# A nanobody against a YCII-related domain: the chemistry of the interface

The target, a YCII-related domain-containing protein from Eubacteriales, posed a problem of mixed chemistry. Its site brought helices, strands and loops together, with leucines, isoleucines and methionines lying among acidic and other polar groups. A binder has to cover such greasy surface without stranding the polar atoms beside it.

Target sequence: MKYFIIEGTLNSTLEIDESVMKEHIAYSQKAIERGVTLITGLKENMSGGILIMKANSIEEIKAYLNSDPLKISGSQEYNIIEFTPHYTHPQTNEWFDR

Starting nanobody (VHH): EVQLVESGGGLVQPGRSLTLSCAASGFTFSDAVMGWYRQAPGKQRELVAAIYDDVTHYADSVKGRFTISRDNAKNSIYLQMNSLRPEDTALYYCAASPRFSWGKYWGQGTQVTVSS

Computed backbone of the complex, before any changes:
Amino acid sequence: MKYFIIEGTLNSTLEIDESVMKEHIAYSQKAIERGVTLITGLKENMSGGILIMKANSIEEIKAYLNSDPLKISGSQEYNIIEFTPHYTHPQTNEWFDR
Amino acid sequence: EVQLVESGGGLVQPGRSLTLSCAASGFTFSDAVMGWYRQAPGKQRELVAAIYDDVTHYADSVKGRFTISRDNAKNSIYLQMNSLRPEDTALYYCAASPRFSWGKYWGQGTQVTVSS
């Protein structure tokens, strides 16, 4: 199991179609329901977001992110950082398999 | 259908106050990040204030003068604007990022004009 921090950057000058927004919300919710997302959050200036996710490889993360309706529409770009969690808060240990 | 309806804009003199309101529908309001943006002529749209639950964020240019608040029972956010300056003149937009979204829905905007 590998762990990733993902920064999304939203192009705030583009209008996002309401149907693309609804598809993006459903897309994000499915990952949360599968248990592969620990954190999803909005950056302070609402310019995009942060994900913490787990997957077996970076290729799985890239495939997931490339299927994002916001990415496909050209409204959002991602930066991916793989990391090894040396310490995890005890309340999150189950998610990290600890 | 998502709707964000702003109100409370107008023409005011420098040093005066205004309160903007935004009524929201079409998404779960209580777990959304809500915000106010503004766009002055010839400038890019900029964040003024944001609120999630009871956590607030403000642009440096408005800290201490503006206060964002939310009322989950009325599905509404407010912007109290005190000590208004001519530089605050802009079209003010309500914005919403529903749960699981980094994208934003936008209102149509309400004009605030601060001049003598």

Nothing was measured in the lab; every structure and outcome here was computed. Numbering runs sequentially along each chain and follows no antibody scheme. Each round was built on the current lead and compared with it.

## 1. W102D+K104L

W102D+K104L, both in the binder's CDR3, gave a far poorer predicted binder. Trp102 had lain against the target's Leu42, Gly49, Leu51 and Tyr78 and hydrogen-bonded to its His24, Thr40 and Gly41, while binder Lys104 had bonded to the backbone of target Met46. The variant could not be placed reliably. Burying a carboxylate in place of an indole was a plausible cause, though this round could not separate the two replacements.

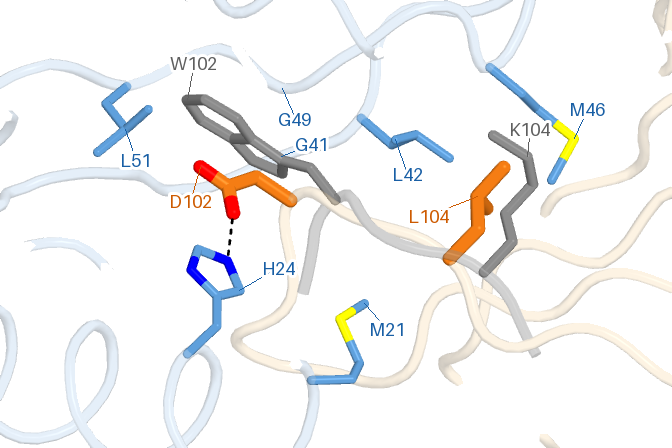
W102D+K104L near target His24, Leu42, Met46 and Leu51, with old side chains gray, new ones orange and target residues blue. Dashes in these pictures mark polar contacts in a single prediction; the text follows the consensus of the predictions, so the two can differ.

## 2. F100N

F100N in CDR3 was predicted to impair binding. Phe100 had covered Ile25, Gln29 and Ile32 on a target helix, with a backbone hydrogen bond to target Ser28. No dependable binding mode emerged for asparagine, which was probably too small and polar for that largely nonpolar surface.

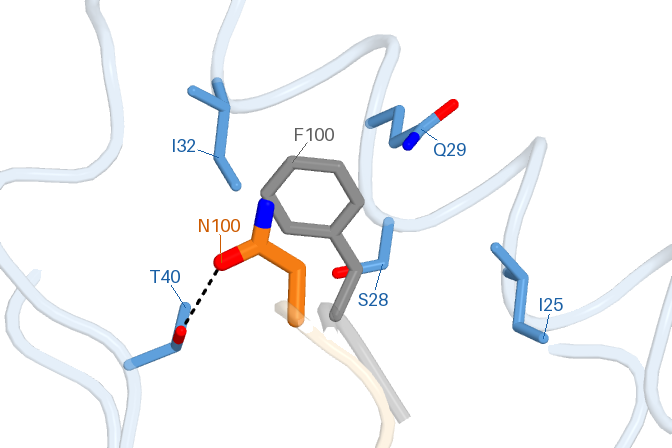
F100N beside target Ile25, Ser28, Gln29 and Ile32.

## 3. W102E

With W102E alone, predicted binding fell sharply. The tryptophan had spanned the target's strand residues from Thr40 to Tyr78, and the glutamate variant found no convincing position. An acid would be expected to pay heavily for shedding water there while filling much less space.

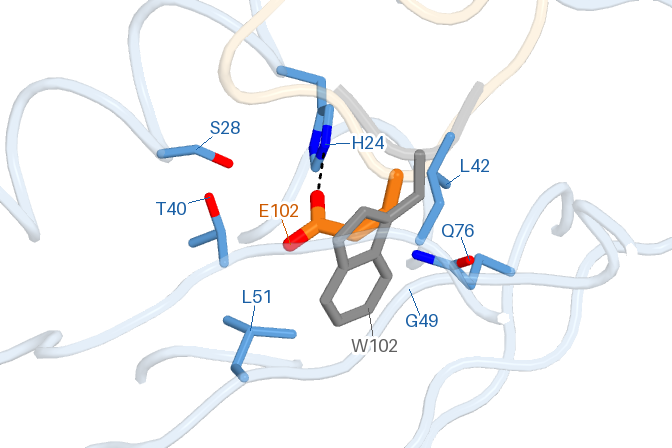
W102E among target His24, Thr40, Leu42 and Leu51.

## 4. S101Q

S101Q, also in CDR3, made a much poorer predicted binder. Serine had rested against target Ile25, and with glutamine the arrangement of the complex became uncertain. The loop may have run too close to the helix to admit a longer side chain.

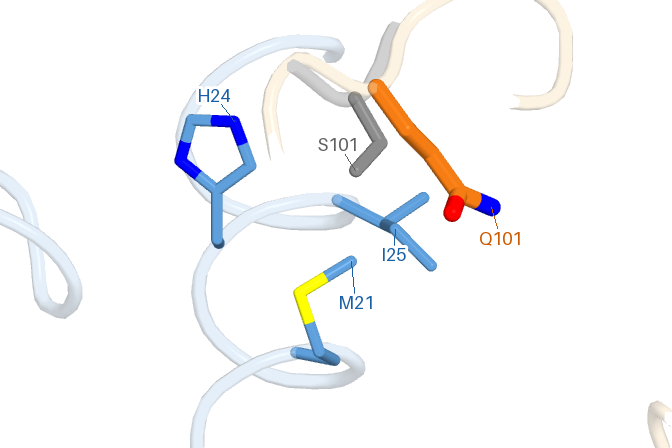
S101Q beside target Met21, His24 and Ile25.

## 5. G103V

The CDR3 replacement G103V was predicted to impair binding severely. Gly103 had only grazed the target's Leu10, Ile16, Met21 and Leu70. Such neighbours might seem to invite valine, yet the variant had no well-defined placement. Either space was lacking or the loop needed backbone angles that glycine adopts most easily.

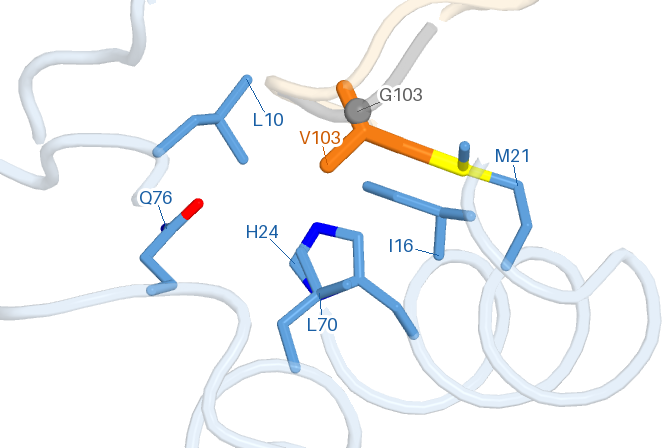
G103V among target Leu10, Ile16, Met21 and Leu70.

## 6. F100L

F100L gave a better predicted binder, which became the current lead. Leucine kept the phenylalanine's contacts with target Ile25, Gln29 and Ile32 and the backbone bond to target Ser28. In the binder framework, Val2 gained contact with target Glu18 and Trp106 with target Glu15, while binder Trp102 lost its hydrogen bond to target Thr40. The smaller hydrophobe perhaps let the nanobody settle differently, since its own partners were unchanged.

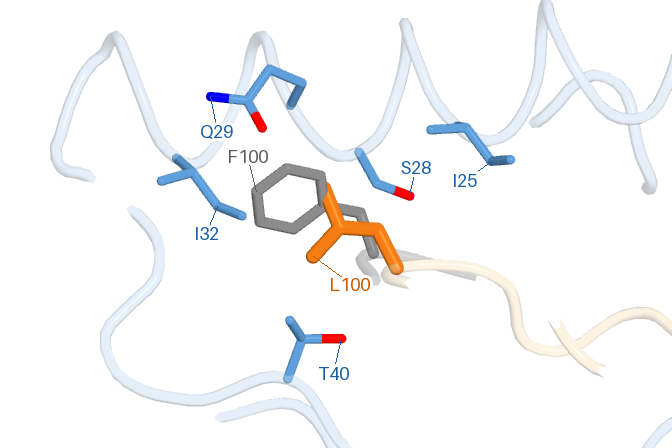
F100L beside target Ile25, Ser28, Gln29 and Ile32.

## 7. H57N+W102D

H57N+W102D was a far poorer predicted binder than the current lead. His57 in CDR2 had leaned on target Glu44, and binder Trp102 on target Leu42, Leu51 and Tyr78. No trustworthy complex was obtained. Round 3 suggested that an acid at 102 could account for the loss, leaving the effect of H57N unknown.

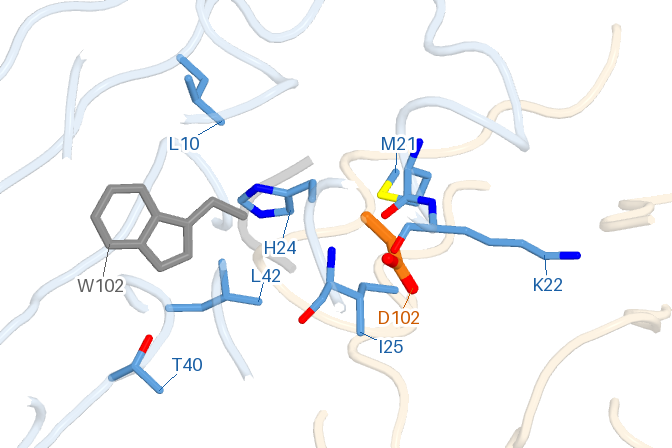
W102D, laid onto the earlier design's pose, near target His24, Thr40 and Leu42.

## 8. K104L+Y105L

K104L+Y105L, at the end of CDR3, was predicted to improve binding, and both replacements were carried forward. Lys104 had contacted target Ser12 and Met46, bonding to the latter's backbone, whereas Leu104 met target Leu10. Tyr105 had touched target Glu18 and Met21, and Leu105 kept only the methionine.

The binder framework also engaged further: Tyr37 bonded to the backbone of target Met46, Leu47 reached that same residue, and Arg45 formed a salt bridge with target Glu15. Binder Leu100 let go of target Ile32, and binder Trp102 lost its contact with target Gly8 and its bond to target Gly41. Aliphatic side chains plausibly suited the target's Leu10 and Met21, but neither replacement could be credited alone.

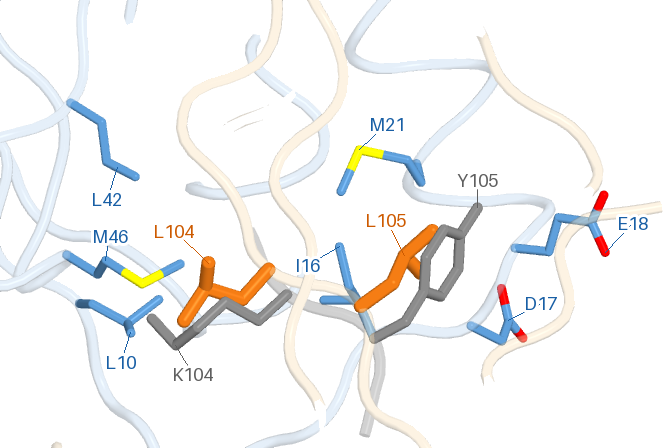
K104L+Y105L near target Leu10, Glu18, Met21 and Met46.

## 9. S101D

Predicted binding was much poorer after S101D. The serine now sat against both Met21 and Ile25 of the target, and the aspartate variant could not be positioned with confidence. Taken with glutamine, this suggested little tolerance for a larger polar group between those hydrophobes.

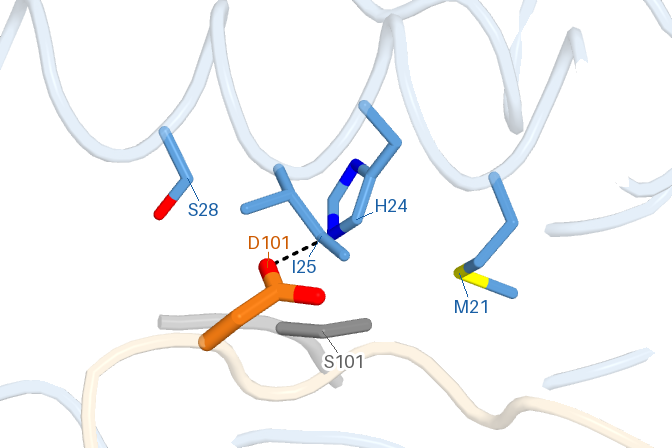
S101D beside target Met21, His24, Ile25 and Ser28.

## 10. W102M

W102M was predicted to impair binding greatly. Methionine retained the backbone hydrogen bonds to target His24 and Gln76 and still touched the target's His24, Gly49, Leu51 and Tyr78. However, it lacked the indole's contacts with target Tyr27, Ser28 and Thr40 and its hydrogen bond to target Tyr78. The salt bridge from binder Arg45 also disappeared. Hydrophobicity alone was apparently insufficient in this pocket.

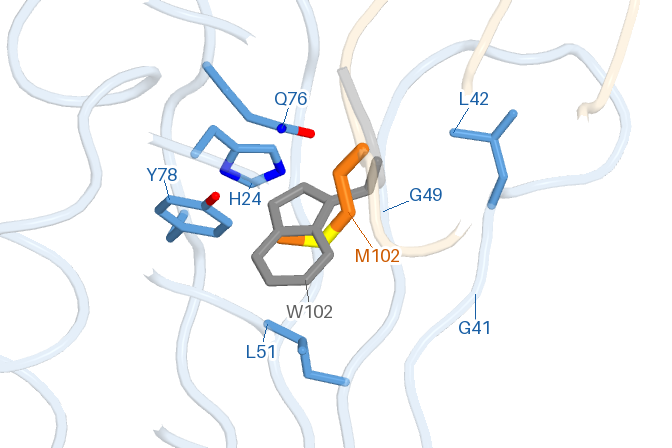
W102M among target His24, Leu51, Gln76 and Tyr78.

## 11. A95W

A95W, at the base of CDR3, produced a far poorer predicted binder. Alanine had just brushed target Met46, and the tryptophan variant had no reliable orientation. So large a ring may have crowded the target loop or displaced CDR3 itself.

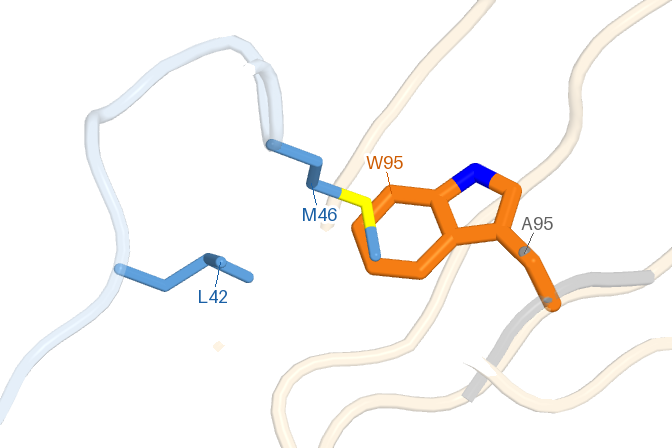
A95W, laid onto the earlier design's pose, near target Leu42 and Met46.

## 12. L100Q+S101W

Together, L100Q+S101W strongly impaired predicted binding. The original pair had covered the target helix at Met21, Ile25 and Gln29, and no credible complex emerged for the variant. Polarity at 100 and bulk at 101 both echoed earlier losses, so either or both could have been responsible.

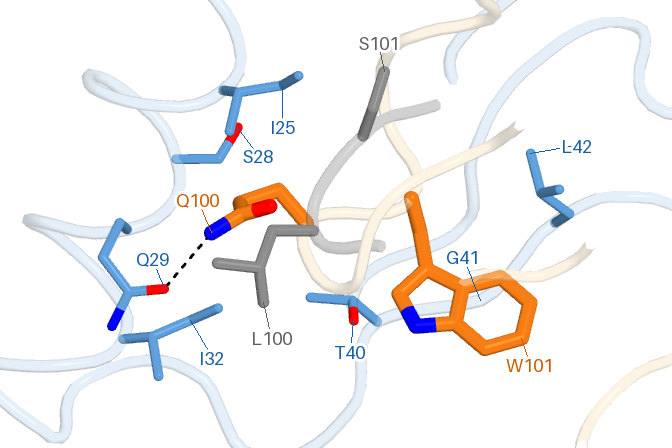
L100Q+S101W near target Ile25, Ser28, Gln29 and Ile32.

## 13. G103N

G103N made a much poorer predicted binder. Glycine had lain at the edge of contact with target Met21, His24, Leu70 and Gln76, and asparagine left the binding mode unresolved. A polar and a nonpolar replacement had now fared alike, pointing to space or backbone geometry as the constraint.

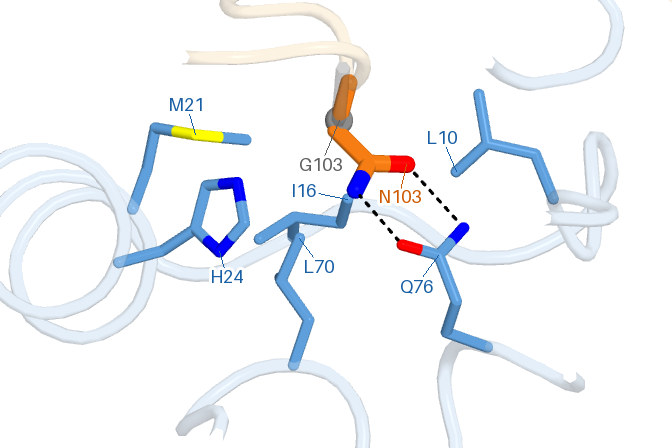
G103N among target Met21, His24, Leu70 and Gln76.

## 14. W102Y

W102Y was predicted to impair binding by a wide margin. Tyrosine kept both backbone hydrogen bonds and much of the pocket, and it reached target Leu70. Like methionine, though, it missed the target's Tyr27, Ser28 and Thr40 and made no hydrogen bond to its Tyr78. In both variants, binder Pro98 also came away from target Met21. A single aromatic ring seemingly could not reproduce the indole's breadth and donor geometry.

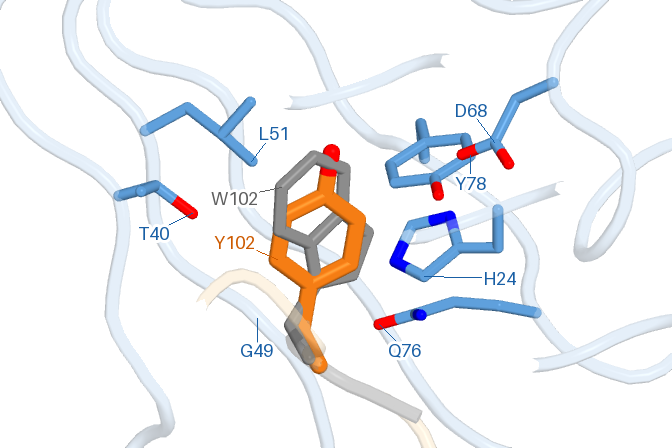
W102Y among target His24, Thr40, Leu51 and Tyr78.

## 15. V55R

V55R in CDR2 yielded a better predicted binder and was kept in the current lead. Neither valine nor arginine made persistent contact with the target, and binder His57 lost a hydrogen bond to target Glu44, so the contacts did not explain the gain. Long-range attraction to an acidic target was possible but unproven.

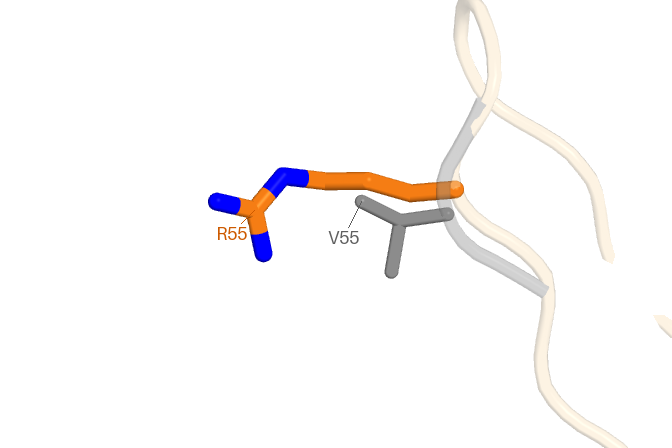
V55R, with no target residue near enough to be drawn.

## 16. S97V

With S97V in CDR3, the design was a far poorer predicted binder. Serine had scarcely reached target Leu42, whereas valine sat against it. Binder Trp102 and Leu104 gained contacts with target Gln76 and Met46, respectively, and binder His57 regained its bond, while binder Ser101 lost target Met21. These mostly added contacts did not explain the drop. The branched side chain may have strained the loop.

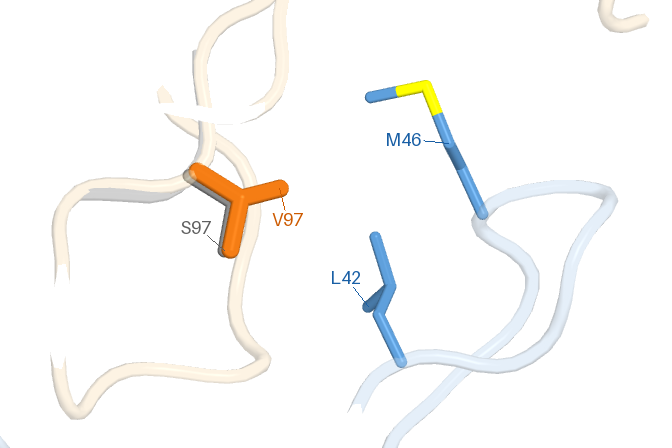
S97V beside target Leu42 and Met46.

## 17. S97G+G103Y

S97G+G103Y was predicted to impair binding severely. Both original residues had made only glancing contacts, Ser97 with target Leu42 and Gly103 with target Met21, His24, Leu70 and Gln76. The variant could not be placed securely. Tyrosine at 103 was the likelier cause, given the other replacements there, although S97G was never tested alone.

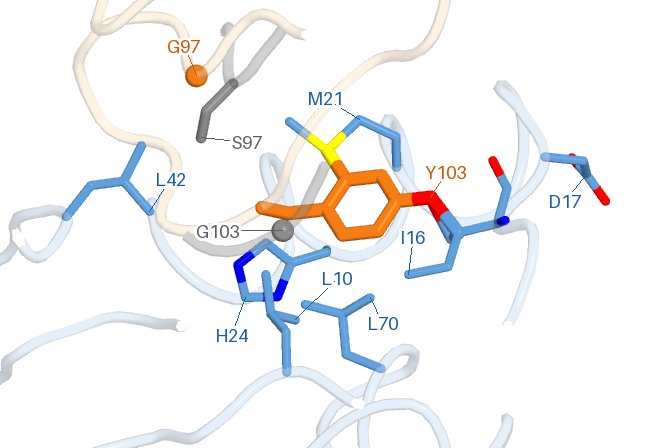
S97G+G103Y near target Met21, His24, Leu42 and Leu70.

## The final design and what the target favored

The best design came from round 15 and carried V55R+F100L+K104L+Y105L. It was a far better predicted binder than the start, with an interface modelled at moderate confidence.

Final sequence: EVQLVESGGGLVQPGRSLTLSCAASGFTFSDAVMGWYRQAPGKQRELVAAIYDDRTHYADSVKGRFTISRDNAKNSIYLQMNSLRPEDTALYYCAASPRLSWGLLWGQGTQVTVSS

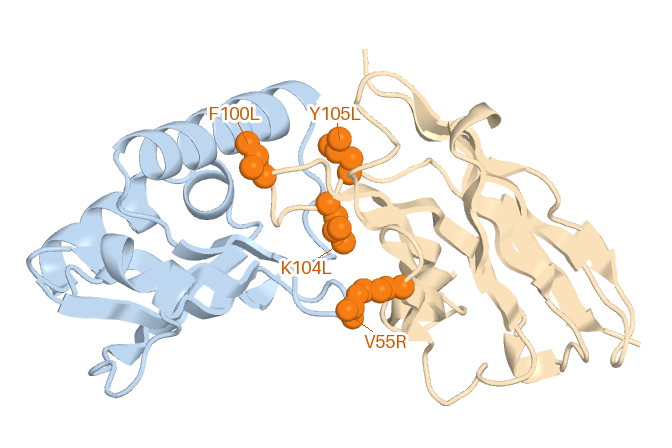
The whole final complex, with the target pale blue, the binder pale orange and side chains that differ from the start as orange spheres.

The predictions favored an interface carried by CDR3 and anchored by Trp102, whose indole bridged the target's helix and strands and bonded to its Tyr78. They preferred leucine at binder position 100, against target Ile25 and Gln29, and the leucine pair at 104 and 105, against target Leu10 and Met21. Arginine at 55 was favored for no clear structural reason. The binder's Val33, Tyr37, Leu47 and Ala50 surrounded target Met46, and its Arg45 paired with target Glu15, although none of these was varied.

Between the large hydrophobes, the predictions favored keeping the binder's Ala95, Ser97, Ser101 and Gly103 small, even where they seemed to contribute little contact. They argued against added bulk at those positions, a polar side chain at 100, and every substitute tried for the tryptophan at 102.